Interviewer: The binder covers a surface of bacterial large ribosomal subunit protein uL23 where helices, strands and loops meet. It is an 89-residue minibinder.

The target sequence is: MNYYRTIIRRPVVTEKSMRESEELGKYTFEVSPQANKVEIRRAIEALFNVTVTEVNTMRVSGKTRRRSYRHGTGRTAERKKAMVTLAPGQSIDVVEMGG

The starting binder is: SPEEEARRFREFLRYAMRHKPEENRRELRFSLRLVLRRNPEYQEIFGIDLEDYEYEDEDYDEEDYDDEDEEFARWVLRNNFRRWKREHQ

Predicted complex (target, then binder):
């Protein structure tokens, strides 16, 4: 079972996150809400063979407002993002996952 | 050229299995297996024999994976391959 791909779900690709990656070496990912900073660091390092110098996490509300009396599938589960800083000279190409 | 890219990718895989850290090798092997199982034609197109990348009777993953899992696997492979290419021209 591949533990690390259960922690890192996808890169967050926005104009802001792309600029941060190019200018600051900081990469933003959607991660498991249950993952802590140590697990996130280990996962990124294993997946991409890079060195992570800093991890910052932030909780993000995931809210789907759908009112169907037959379908109570509306979900308010929290989502979690992590901003990961790589050692100088290292990079992760995040654009091509979106494709 | 597509043939050149496939040849370089095979070189990358052999290099990685010999020289990369264990945890990275496990992630690469898992990602490769996932992509090739969902796209069987790639074994012929890329000239890759999936059996060459089995690792000591490693747990056989029969879990159902979806398109997002495949996209993630491709991303892992592509990132590692591109880094290797920069290091070797």
């Amino acid at each position: 079972m591949n533990y690390y791909r259960t922690i890192i779900r996808r890169p967050v690709v926005t104009e802001k996150s792309m600029r941060e990656s190019e200018e600051l070496g900081k990469y933003t990912f959607e991660v498991s809400p249950q993952a802590n900073k140590v697990e996130i660091r280990r996962a990124i390092e294993a997946l991409f063979n890079v060195t992570v110098t800093e991890v910052n996490t932030m909780r993000v509300s995931g809210k789907t407002r759908r009112r169907s009396y037959r379908h109570g599938t509306g979900r308010t589960a929290e989502r979690k993002k992590a901003m990961v800083t790589l050692a100088p000279g290292q990079s992760i190409d995040v654009v091509e996952m979106g494709g | 050229s597509p043939e050149e890219e496939a040849r370089r990718f095979r070189e990358f895989l052999r290099y990685a299995m010999r020289h990369k850290p264990e945890e990275n090798r496990r992630e690469l092997r898992f990602s490769l297996r996932l992509v090739l199982r969902r796209n069987p034609e790639y074994q012929e197109i890329f000239g890759i024999d999936l059996e060459d990348y089995e690792y000591e009777d490693e747990d056989y993953d029969e879990e159902d994976y979806d398109d997002e899992d495949e996209e993630f696997a491709r991303w892992v492979l592509r990132n590692n391959f591109r880094r290797w290419k920069r290091e070797h021209q």

What does that surface offer?

Designer: A hydrophobic patch, including the target's Ile8, Pro11, Phe29, Leu47, Phe48 and Met97, alongside charged residues such as its Arg5, Arg10, Asp93 and Glu96. The binder meets it with helices 2 and 4. All structures and binding effects here come from computation, not from experiment. Each step is compared with the working design, the best so far, and residues are the binder's unless assigned to the target.

Interviewer: Take Trp75→Arg with Arg83→Val, in helix 4. Trp75 lies against the target's Pro11, Phe29, Phe48, Ile92, Val94 and Met97 and hydrogen-bonds to its Asp93 backbone. Arg83 bonds to the target backbone at Phe48 and Ser91. Would I regret ordering this?

Designer: Probably; predicted binding gets far worse. No reliable bound arrangement emerges. A charge on that hydrophobic patch is a plausible cause, though either change could contribute.

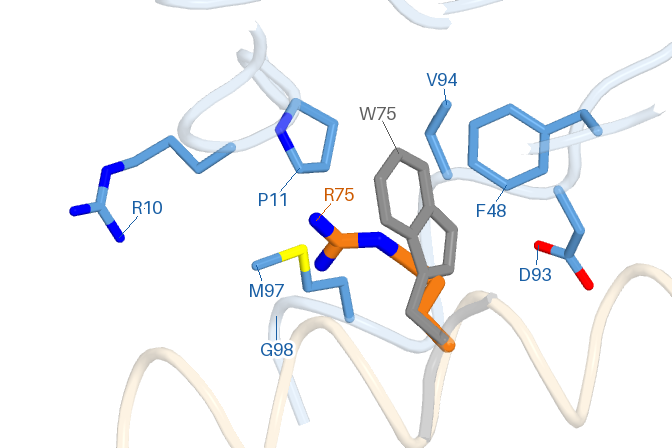
Trp75→Arg overlaid on the earlier pose, with the old side chain gray, the new one orange, and target residues including Pro11, Phe48 and Met97 blue. Throughout, dashed lines are the polar contacts of just the one model drawn; the text counts only contacts that most of the models share.

Interviewer: Loop residue Lys20 grazes the target's Asn49, while Phe72 in helix 4 rests on its Arg5, Ile8, Leu47 and Met97. Does Lys20→Glu with Phe72→Leu improve binding?

Designer: No, modelled binding is much worse, and the binder's placement becomes uncertain. Leucine may fill that space less well than a ring, but the charge reversal could also matter.

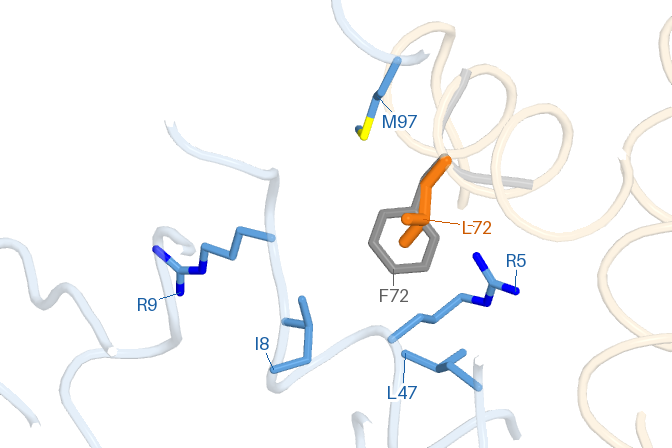
Phe72→Leu overlaid on the earlier pose, beside target Arg5, Ile8, Leu47 and Met97.

Interviewer: Now Phe30→Gln in helix 2, with Glu71→Tyr, Phe72→Trp and Ala73→Trp in helix 4. On the target, Phe30 touches Asn2 and Arg5, Glu71 touches Met97, Phe72 occupies the hydrophobic patch, and Ala73 brushes Arg5. Tell me if this compromises binding.

Designer: Yes, severely, in the prediction. New contacts can't be trusted. Three larger side chains in a row may crowd the interface, although no single change is isolated.

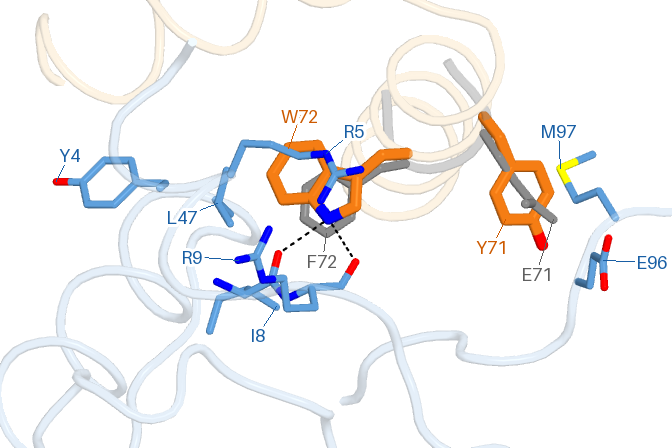
Phe72→Trp and Glu71→Tyr near target Arg5, Ile8, Leu47 and Met97.

Interviewer: Asn24 in helix 2 hydrogen-bonds to the target's Ala46 backbone and leans on its Asn49. Is Asn24→Val worth synthesizing for tighter binding?

Designer: No, it is expected to bind far worse, with no dependable placement. Valine's side chain cannot make that hydrogen bond, which probably explains the loss.

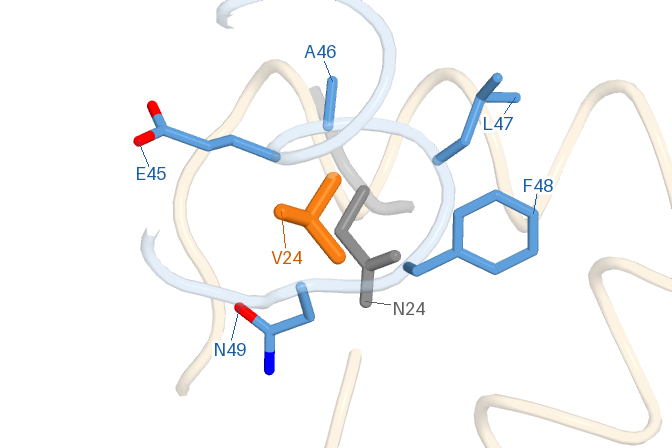
Asn24→Val beside the target stretch from Glu45 to Asn49.

Interviewer: Consider Glu23→Gln in helix 2, plus Asn79→Glu, Arg82→Ser and Arg86→Met in helix 4. On the target, Glu23 hydrogen-bonds to Tyr4, Asn79 touches Phe48 and bonds to the Asp93 backbone, Arg82 forms salt bridges with Asp93 and Glu96, and Arg86 skims Ser91. Is that an order I'd regret?

Designer: Probably; computed binding falls sharply, leaving no clear bound structure. Adding an acid and removing two arginines near an acidic stretch of the target may be unfavorable.

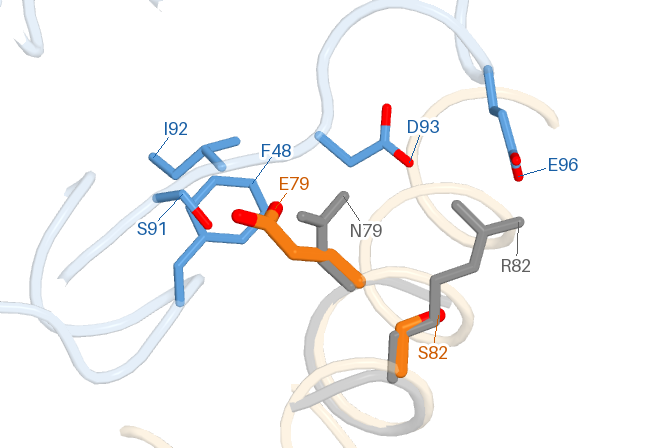
Asn79→Glu and Arg82→Ser overlaid on the earlier pose, near target Phe48, Asp93 and Glu96.

Interviewer: Glu71 sits against the target's Met97. Does Glu71→Arg alone improve binding?

Designer: Yes, the predicted gain is large, and this becomes the working design. Arg71 lies against the target's Gly98. That contact hardly explains the gain, but a positive charge may suit the neighborhood of the target's Glu96 better than a negative one.

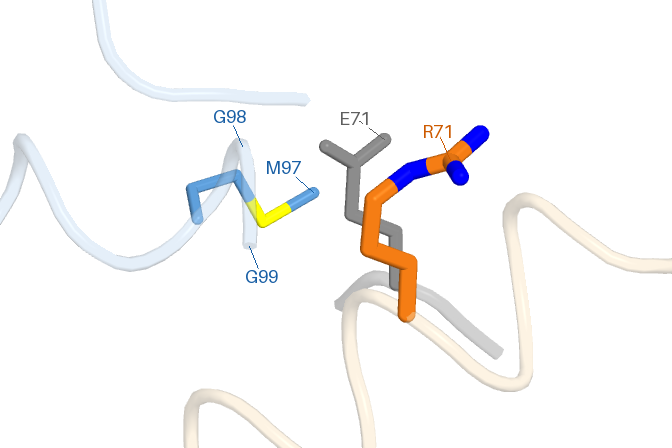
Glu71→Arg beside target Met97, Gly98 and Gly99.

Interviewer: With Arg71 in place, Asn24 still bonds to the target's Ala46 backbone and touches its Asn49. Tell me if Asn24→Val compromises binding here.

Designer: Yes, modelled binding is much weaker. Valine contacts the target's Ala46 and Asn49 without the hydrogen bond, and Arg83 shifts its backbone bond from the target's Phe48 to Asn49. Packing apparently cannot replace what asparagine provides.

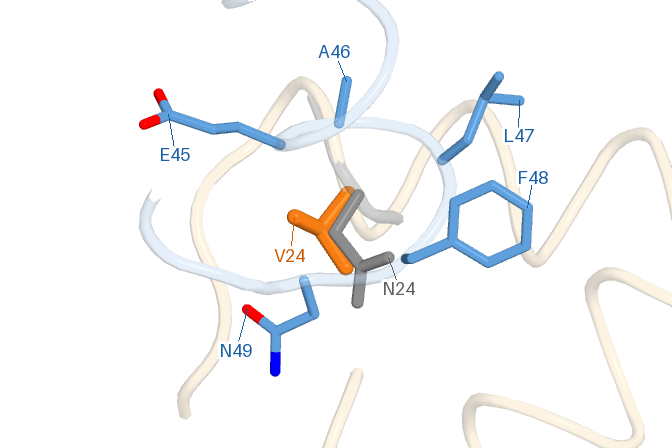
Asn24→Val near target Ala46, Leu47 and Asn49.

Interviewer: Try Asn24→Leu, Glu27→Phe, Asn79→Val and Arg83→Ser. Glu27, in helix 2, hydrogen-bonds to the target's Asn2 and touches its Tyr4, Ala46 and Leu47. The others bond to the target backbone at Ala46, Asp93 and Phe48, respectively. Is it worth making?

Designer: No, it is predicted to bind far worse, and its position is unresolved. Disturbing several hydrogen bonds together probably costs more than the added hydrophobic surface returns.

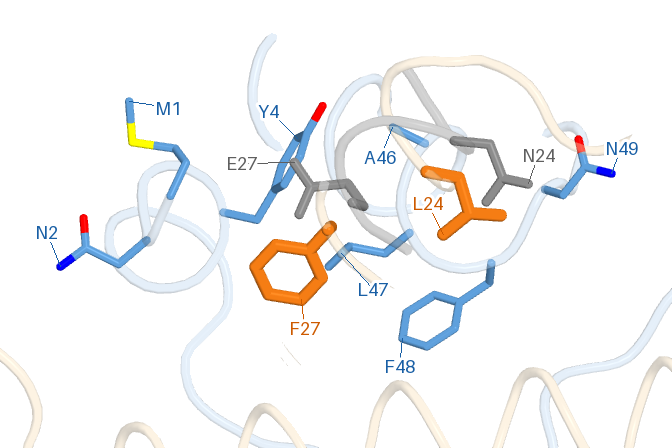
Glu27→Phe and Asn24→Leu with target Asn2, Tyr4, Ala46 and Asn49.

Interviewer: Would I regret Asn24→Phe, putting a ring where asparagine meets the target's Ala46 backbone and Asn49?

Designer: Probably; computed binding drops steeply. The ring reaches the target's Leu47, Phe48 and Asn49 but, like valine, lacks the hydrogen bond. That suggests the position needs polar chemistry more than bulk.

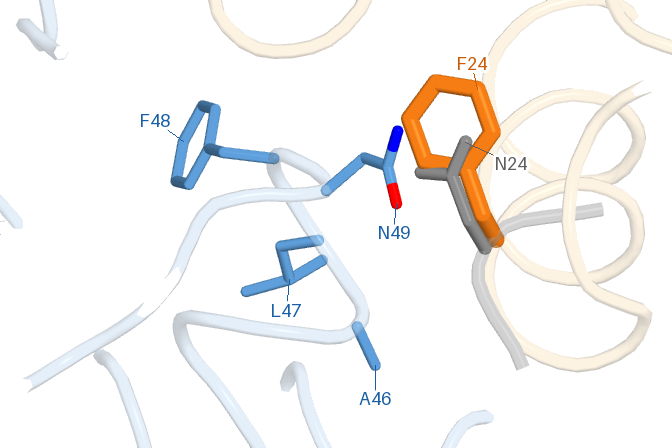
Asn24→Phe beside target Ala46, Leu47, Phe48 and Asn49.

Interviewer: Glu23 hydrogen-bonds to the target's Tyr4, and Asp69 in helix 4 now forms a salt bridge with its Arg5. Does Glu23→Lys with Asp69→Leu help?

Designer: No, predicted binding is far worse, without a convincing complex. Both changes remove acids near target arginines, so poorer charge matching is a likely reason.

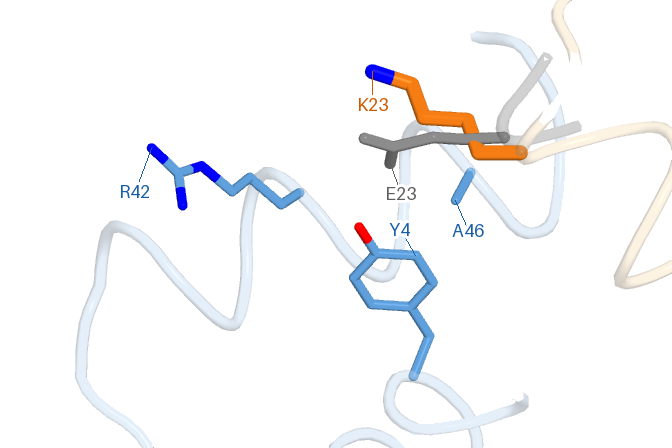
Glu23→Lys near target Tyr4, Arg42 and Ala46.

Interviewer: Next come Ile45→Leu in helix 3, Tyr55→Asp and Tyr60→Leu in a loop, and Arg83→Gln. Ile45 and Tyr55 have no consistent target contact, Tyr60 touches the target's Met1, and Arg83 bonds to its Phe48 backbone. Tell me if binding suffers.

Designer: It doesn't; it strengthens in the model, and all four changes join the working design. Gln83 keeps the backbone bond, while Leu45, Asp55 and Leu60 make no lasting contact. These contacts don't explain the gain.

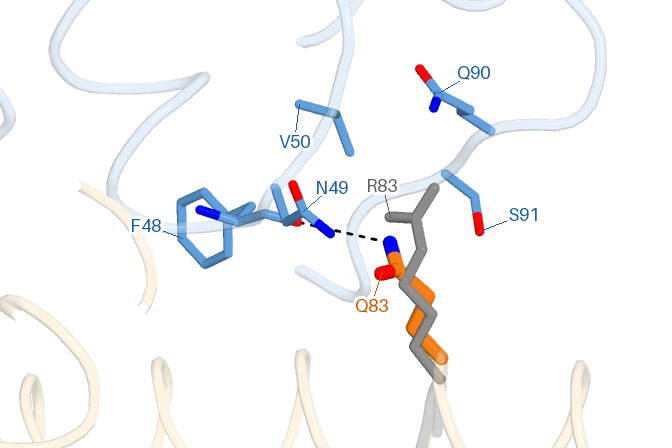
Arg83→Gln beside target Phe48, Asn49 and Ser91.

Interviewer: In this working design, Asn24 retains its bond to the target's Ala46 and its contact with Asn49. Is Asn24→Val worth synthesizing now?

Designer: No, expected binding is again far worse. Valine touches the target's Ala46 and Asn49, and that Asn49 gains packing from Lys20 and a backbone bond from Gln83. Even these additions seem unable to offset the missing asparagine.

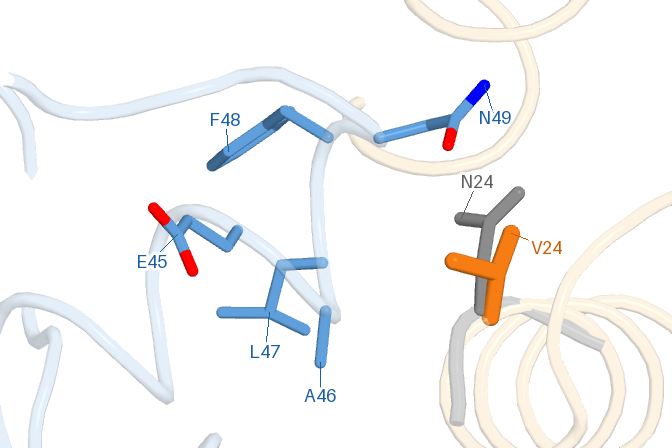
Asn24→Val with target Glu45, Ala46 and Asn49.

Interviewer: Arg74 in helix 4 has no regular partner on the target. Would I regret ordering Arg74→Met?

Designer: Not really; predicted binding is about the same, so Arg74 stays. Methionine finds no partner either, though Val76 picks up contact with the target's Phe48. The position probably tolerates the change because it lies outside the interface.

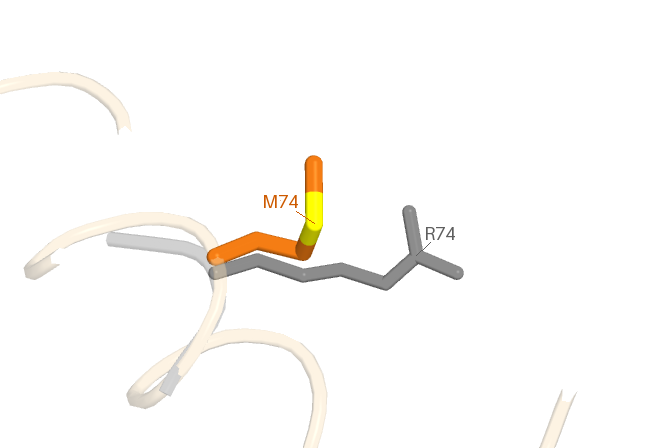
Arg74→Met, with no target residue close enough to draw.

Interviewer: Take Glu23→Asp, Phe72→Arg, Trp75→His and Gln83→Met. Glu23 bonds to the target's Tyr4 and now pairs with its Arg42, both aromatics cover the hydrophobic patch, and Gln83 bonds to the target's Phe48 backbone. Does binding improve?

Designer: No, it is modelled as much worse, with no trustworthy arrangement. More polar residues at 72 and 75 plausibly suit the patch poorly, and aspartate has less reach than glutamate, but the effects can't be separated.

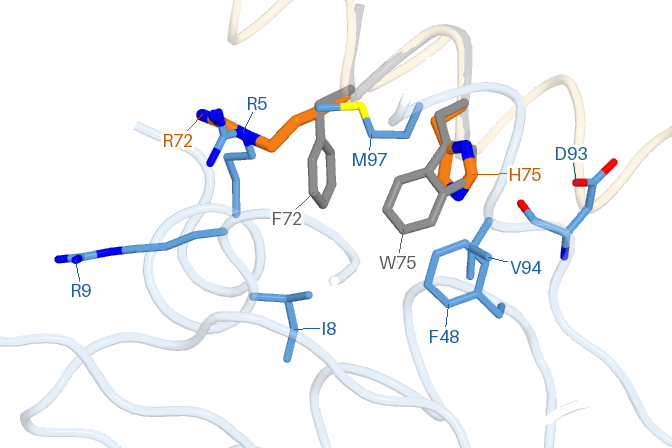
Trp75→His and Phe72→Arg overlaid on the earlier pose, near target Ile8, Phe48 and Met97.

Interviewer: Phe30 now rests on just the target's Asn2. Tell me if Phe30→Asn compromises binding.

Designer: No, computed binding is essentially intact, though the working design keeps Phe30. Asparagine only brushes the target's Met1 and Asn2, suggesting that the ring's contact contributes little.

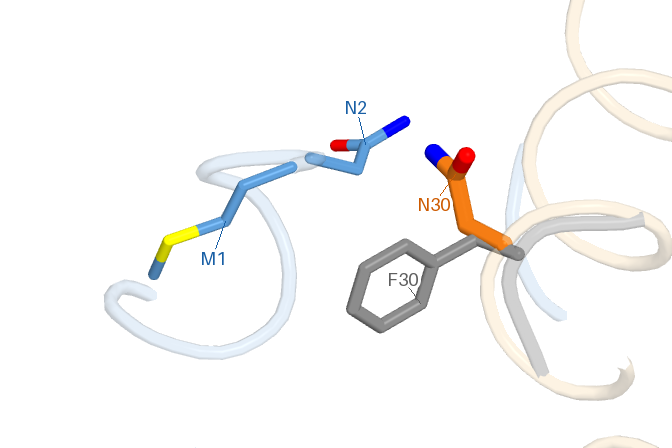
Phe30→Asn beside target Met1 and Asn2.

Interviewer: What about Glu23→Met alone, where glutamate engages the target's Tyr4 and Arg42? Is it worth making for tighter binding?

Designer: No, predicted binding is far weaker, and the binder has no settled position. Methionine offers similar length without the carboxylate, so the hydrogen bond and salt bridge are probably what count.

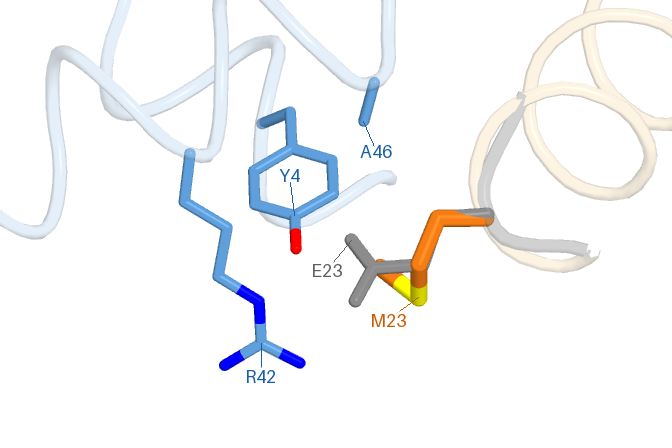
Glu23→Met overlaid on the earlier pose, with target Tyr4, Arg42 and Ala46.

Interviewer: Lys20 grazes the target's Asn49, and Ser31 in helix 2 currently has no stable target contact. Would I regret Lys20→Phe with Ser31→Asn?

Designer: No, predicted binding improves, and both are kept. Phe20 lightly touches the target's Asn49, and Asn31 its Leu47. Elsewhere, Asn24 adds a bond to the target's Glu45 backbone and packing against its Ala46, while Trp75 gains contact with its Ile92. The pair may help those neighbors settle, though neither change can be credited alone.

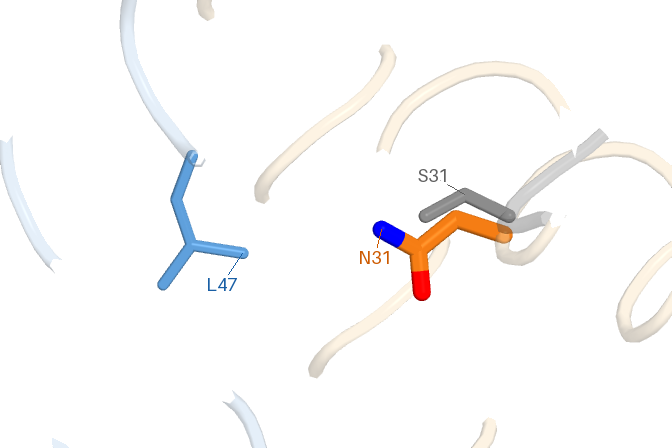
Ser31→Asn near target Leu47.

Interviewer: Which design comes out best overall?

Designer: That one, carrying Lys20→Phe, Ser31→Asn, Ile45→Leu, Tyr55→Asp, Tyr60→Leu, Glu71→Arg and Arg83→Gln. It is predicted to bind far better than the start, with a confidently modelled interface.

Its sequence is: SPEEEARRFREFLRYAMRHFPEENRRELRFNLRLVLRRNPEYQELFGIDLEDYEDEDEDLDEEDYDDEDERFARWVLRNNFRQWKREHQ

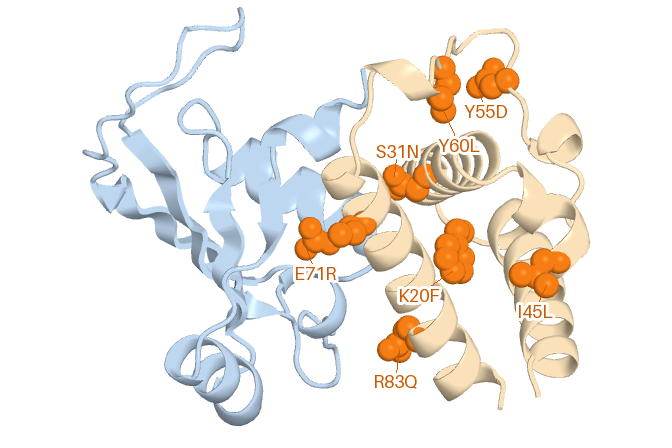
The whole final complex, with the target pale blue, the binder pale orange, and side chains that differ from the start as orange spheres.

Interviewer: So what does this target want from a binder?

Designer: The predictions favor an aromatic core on helix 4: Phe72 against the target's Ile8, Leu47 and Met97, and Trp75 across its Pro11, Phe29, Phe48, Ile92 and Val94, with Val76 alongside. Both rings are only ever replaced together with other residues, so their individual importance is inferred.

Around that core, they favor side chains that hydrogen-bond to the target's backbone. Asn24, at the target's Glu45 and Ala46, has the strongest support. Asn79 and Asn80 make similar bonds to its Asp93 and Leu47, while Glu27 bonds to its Asn2.

They also favor matched charges. Glu23, Glu68 and Asp69 face the target's Arg42, Arg10 and Arg5, respectively, while Arg71, Arg78 and Arg82 lie along its acidic C-terminal stretch. Single changes support Glu23 and Arg71 directly. Positions 30 and 74 look more forgiving.

The predictions argue against hydrophobic replacements at 23 or 24 and, less directly, against disturbing the aromatic pair or adding negative charge near the target's Asp93 and Glu96.